# Design review: a minibinder for a Salicola phage protein

The target was the replication protein A C-terminal domain-containing protein of Salicola phage SCTP-2.

Target sequence, possibly a single domain: MTNETTQTQTQTVTATRRGRPLSTKGRKARNAVLRILNSEQGTQGVTAKDIARQGKMSATAVRNRLNALERAGKVVKVGVRKSDGKGRPQAVYVKA

Starting binder: PLPELSDSMFRKFAEIIRGVEDALRHRPGLSPETRQRLRDLKREAYAASRQGDEAGLDRTIAELRAEL

All structures and effects on binding here were computed, not measured, and reflect how a predicted interface scored.

## The helices and the target's strands

Trial 1 combined P3Y in the binder's N-terminal loop, R18H in helix 1 and Y46F in helix 2. P3 shared a backbone hydrogen bond with target V80, and R18 grazed target Q44. Y46 lay against target V76, V78, V94 and A96 and hydrogen-bonded to the K95 backbone. The variant scored below the starting design, which remained the baseline. Y3 kept its bond and H18 made no stable contact, while F46 retained only the valines. Losing the tyrosine hydroxyl may have mattered, though that change was not isolated.

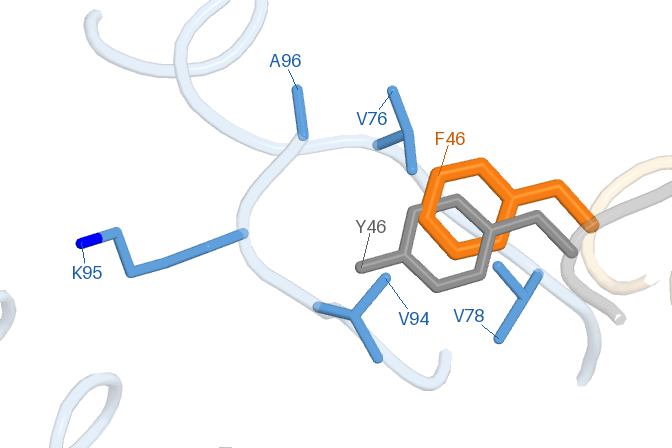
Y46F beside target V76, V78, V94, K95 and A96, with the old side chain gray, the new one orange and target residues blue. Dashes in these pictures mark polar contacts in a single prediction; a bond that most other predictions lack is treated as absent in the text.

Trial 2 made A14G in helix 1, where alanine had rested against target Q44. The change was computed to be favorable and entered the baseline. G14 only brushed Q44, so added contact did not explain the gain. Removing the methyl group may have eased a tight approach.

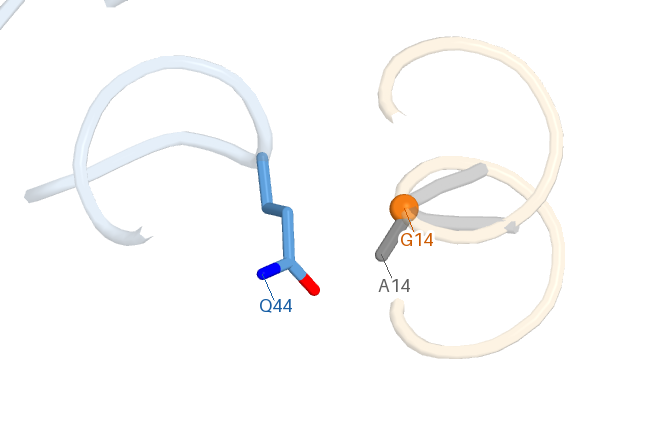
A14G beside target Q44.

Trial 3 joined L2Q, I17F and S49I. In the loop, L2 had touched target K77 and G79, and in helix 1, I17 had met target T43. S49, in helix 2, had contacted target V78 and hydrogen-bonded to its backbone. This design was predicted to bind far worse than the baseline. It could not be placed reliably on the target, leaving the cause unresolved.

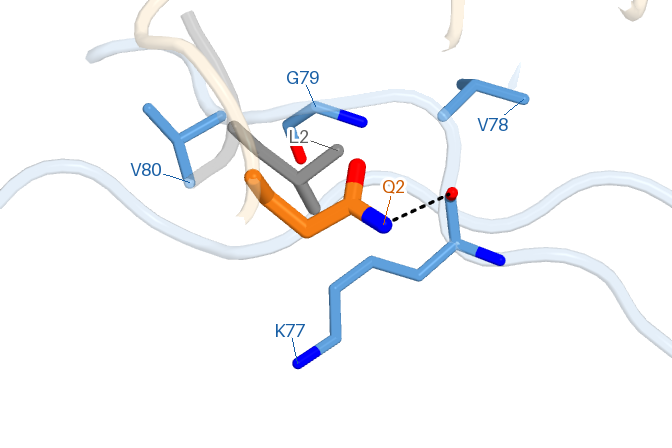
L2Q with target K77, V78, G79 and V80.

Trial 4 introduced R50Q in helix 2, where arginine had leaned on target V78 and hydrogen-bonded to the K77 backbone. It scored about level with the baseline and was not kept. Glutamine preserved both interactions, and binder R18 gained contact with target Q44. The charge at position 50 appeared dispensable.

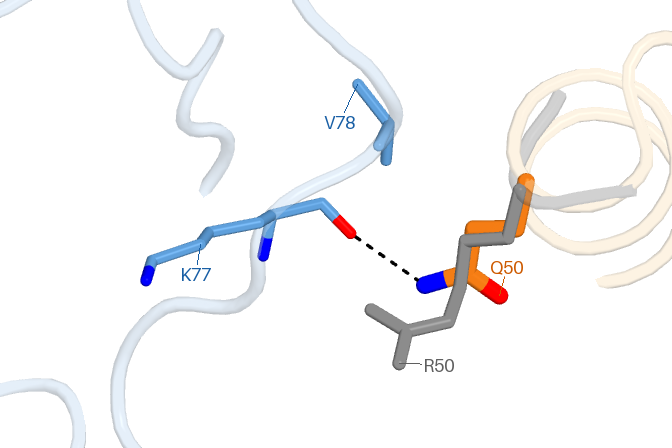
R50Q beside target K77 and V78.

Trial 5, R50H, replaced the same arginine against target K77 and V78. The result was far inferior by the score. Histidine kept both interactions, but helix 1 contacts shifted. Binder F10 gained target V78, G79 and V92, while binder F13 and I17 lost target Q44 and T43, respectively. The salt bridge from binder D7 to target R81 also disappeared. A rigid ring may have seated the binder differently from flexible arginine or glutamine.

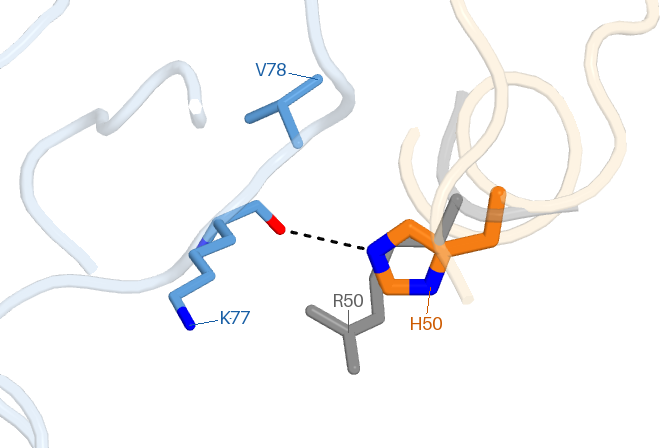
R50H beside target K77 and V78.

## The N-terminal loop and the helical face

Trial 6 placed E4R in the loop, where glutamate had lain against target V80. The variant was expected to be a much weaker binder than the baseline, and no dependable arrangement emerged. Reversing the charge near target R81 and K82 plausibly caused repulsion.

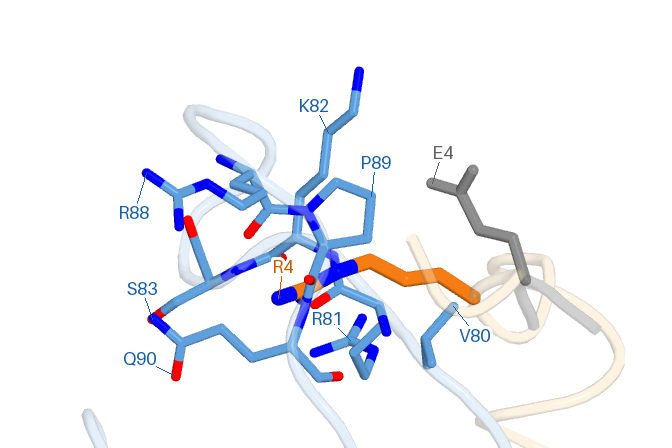
E4R laid onto the earlier design's pose, with target residues including V80, R81, K82 and R88.

Trial 7 combined E4Q, F10L and R50H. E4 had touched target V80, F10 in helix 1 had met target G45 and R81, and R50 had engaged target K77 and V78. The set scored far below the baseline, and its placement was uncertain. R50H had been damaging alone, so little could be inferred about the other changes.

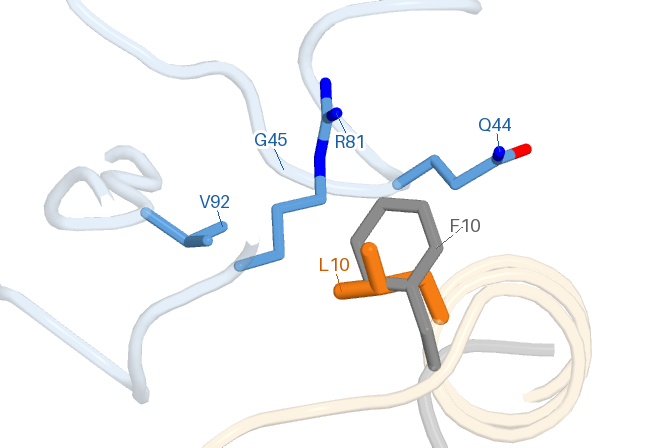
F10L with target Q44, G45, R81 and V92.

Trial 8 brought together E4R, G14K and R43E. E4 had contacted target V80 and G14 had skimmed target Q44, whereas R43 in helix 2 had no regular partner. The combination was computed to be highly unfavorable. The binder sat differently, with K14 against target V94 and hydrogen-bonded to the K95 backbone, while R4 and E43 made no lasting contact. Lysine may not have fitted the original site, but E4R alone could account for the decline.

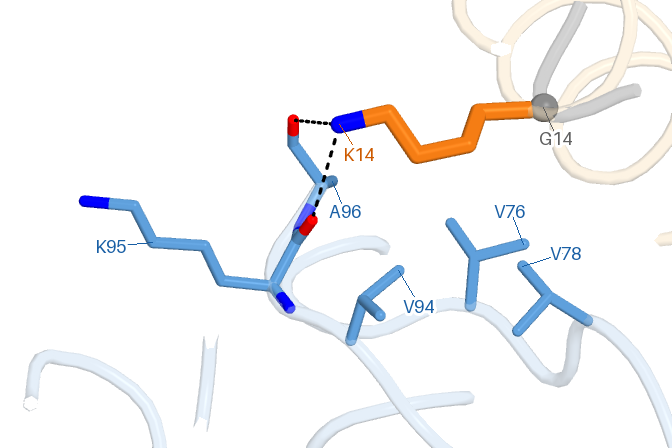
G14K with target V76, V78, V94, K95 and A96, the old binder laid onto the new pose.

Trial 9 made L5R, F13Y and G14D. Loop residue L5 had covered target G79 and shared a backbone hydrogen bond with V80. In helix 1, F13 had contacted target Q44, V78 and V94, and G14 had grazed Q44. The design was predicted to bind much worse, with no trustworthy binding geometry. Adding charged or polar groups near a largely nonpolar surface was a possible cause, though the effects could not be separated.

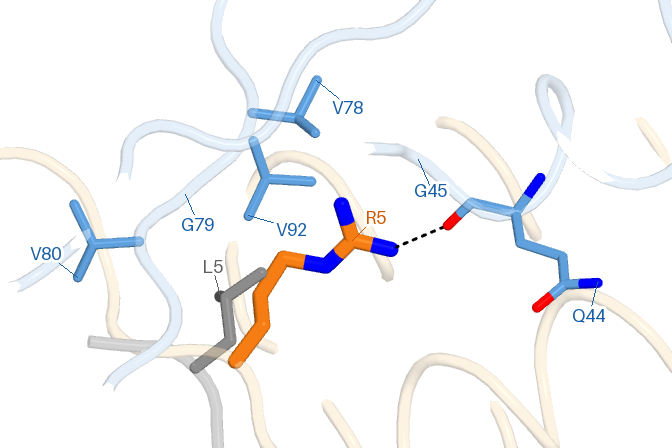
L5R with target Q44, G45, V78, G79, V80 and V92.

Trial 10 applied R50Y to the arginine that engaged target K77 and V78. It scored far below the baseline. Tyrosine held neither contact, and the gains and losses elsewhere matched those of R50H. This strengthened the inference that the site suited a slender, flexible side chain over a ring.

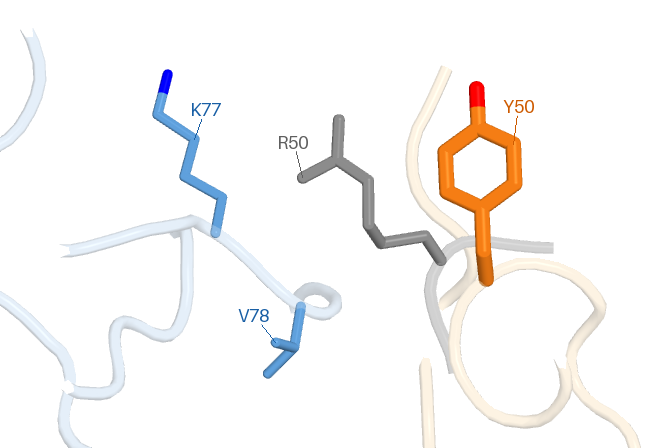
R50Y beside target K77 and V78.

## Around target Q44 and V78

Trial 11 combined F10M, E21R and S49I. F10 had touched target G45 and R81, E21 in helix 1 had lacked a stable partner, and S49 had contacted target V78 and bonded to its backbone. The design was predicted to bind better and became the baseline.

M10 added target Q44 to the earlier contacts, R21 lightly touched target N38 and T43, and I49 stayed against V78 without the hydrogen bond. Binder L5 gained target V78 and V92, and binder R18 gained target E40. Meanwhile, binder D7 lost its salt bridge and F13 lost target Q44 and V78. Flexible methionine and nonpolar isoleucine may have improved the fit, but no single change could be credited.

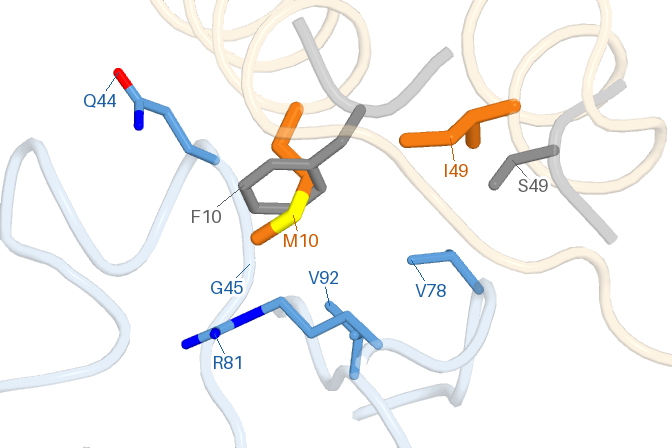
F10M and S49I with target Q44, G45, V78, R81 and V92.

Trial 12 made D22R at a helix 1 position with no consistent target contact. The change was computed to be roughly neutral and was not carried forward. R22 also stayed clear of the target, which probably explained the indifference. Binder I17 gained contact with target T43, while binder R18 lost its hydrogen bond to T43 and its salt bridge to target E40.

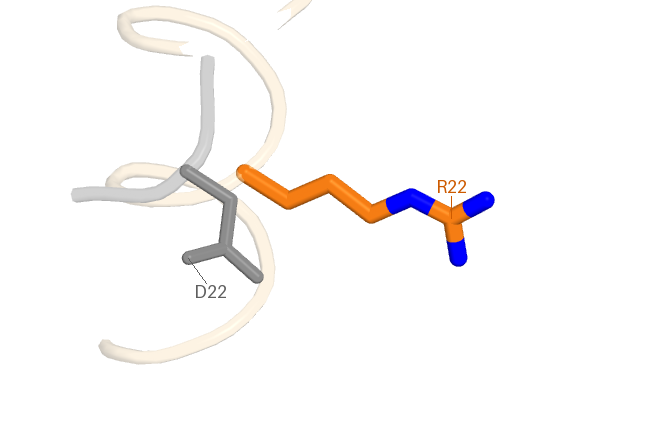
D22R, with no target residue close enough to be drawn.

Trial 13, L5F, enlarged the loop leucine that nestled against target V78, G79 and V92 and bonded through its backbone to V80. The variant was expected to be a far weaker binder. Its position on the target was unresolved, perhaps because the ring was too bulky to allow the backbone pairing.

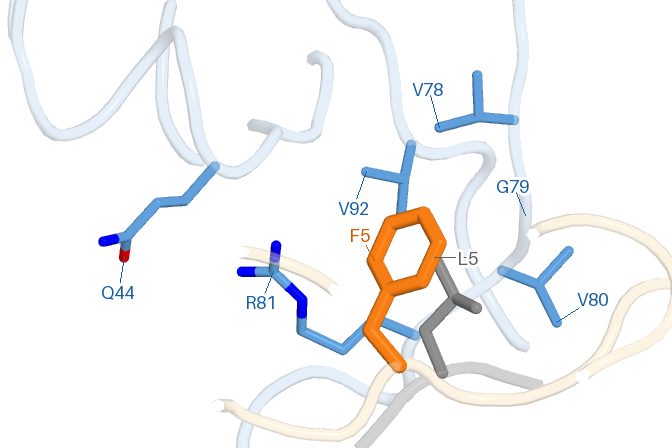
L5F with target Q44, V78, G79, V80, R81 and V92.

Trial 14 introduced G14Y where glycine had skimmed target T43 and Q44. It was greatly inferior by the score and gave no reliable complex. Together with glycine's advantage over alanine, this suggested little room for a side chain there.

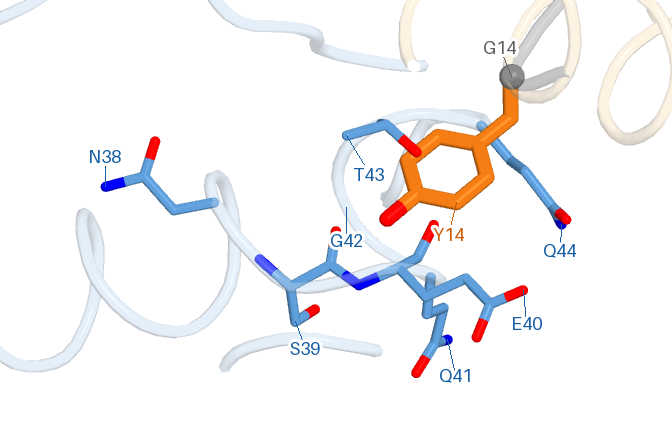
G14Y laid onto the earlier design's pose, with target N38 through Q44.

Trial 15 joined E4W with R11Q and R18G in helix 1. E4 had lightly touched target V80, R81 and K82, and R11 had brushed target Q44. R18 had lain against target E40 and T43, with a salt bridge to E40 and hydrogen bonds to T43 and the E40 backbone. The set was computed to be strongly unfavorable. W4 contacted target V80, K82 and P89, but Q11 had no stable partner and G18 merely grazed T43. Losing the R18 network was a plausible cause, though it was not tested alone.

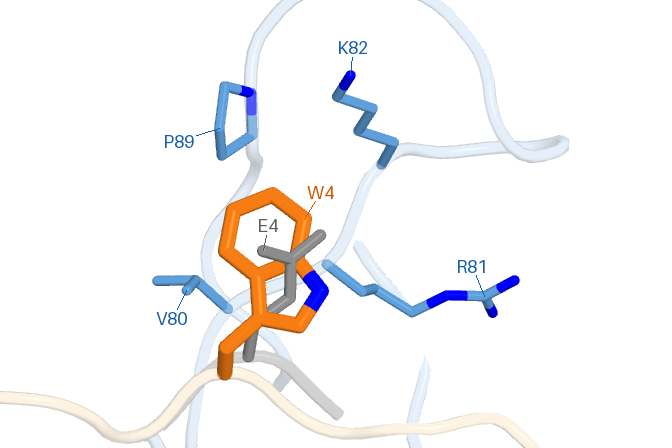
E4W with target V80, R81, K82 and P89.

Trial 16 made F13V in helix 1, where the ring had rested on target V94. The variant scored far below the baseline. V13 only brushed target T43, and binder M10 lost target R81. Binder I17 gained T43, and binder R21 and K42 bonded to the backbones of target N38 and A96, respectively. These additions apparently could not compensate for a side chain too short to reach V94.

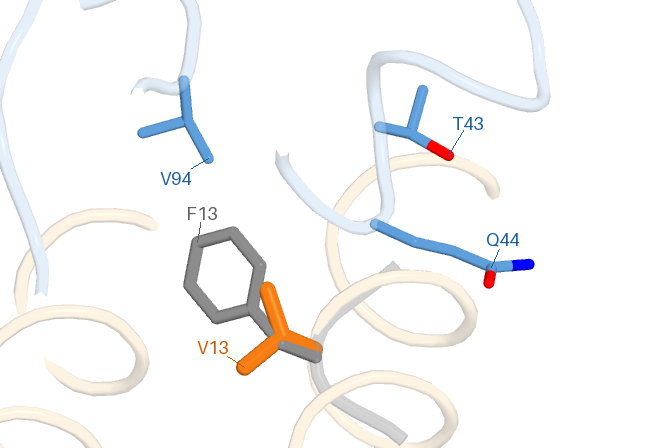
F13V with target T43, Q44 and V94.

## The interface as a whole

The best design came from trial 11 and carried F10M, A14G, E21R and S49I. It was predicted to bind far better than the start, with a confidently modelled interface.

Final binder: PLPELSDSMMRKFGEIIRGVRDALRHRPGLSPETRQRLRDLKREAYAAIRQGDEAGLDRTIAELRAEL

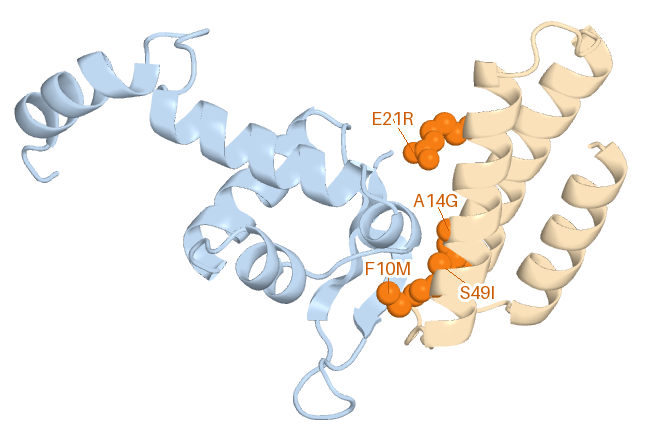
The final complex, with the target pale blue, the binder pale orange and side chains that differ from the start as orange spheres.

The predictions favored a binder loop running along the target's K77 to V80 strand, with P3 and L5 supplying backbone hydrogen bonds and leucines at 2 and 5 supplying nonpolar contact. On helix 1, they favored a large hydrophobic residue at 13 to reach target V94, and glycine at 14. On helix 2, position 50 suited flexible arginine or glutamine beside target V78.

Support for the other positions came from combined changes and was less direct. The favored design set binder M10 against target Q44, G45 and R81, binder R18 against target E40 and T43, and binder I49 against target V78. Binder Y46 covered target V76 and V94 while hydrogen-bonding to the K95 backbone.

In the binder, the predictions argued against arginine at 4, phenylalanine at 5, shrinking 13 to valine, bulk at 14 and rings at 50.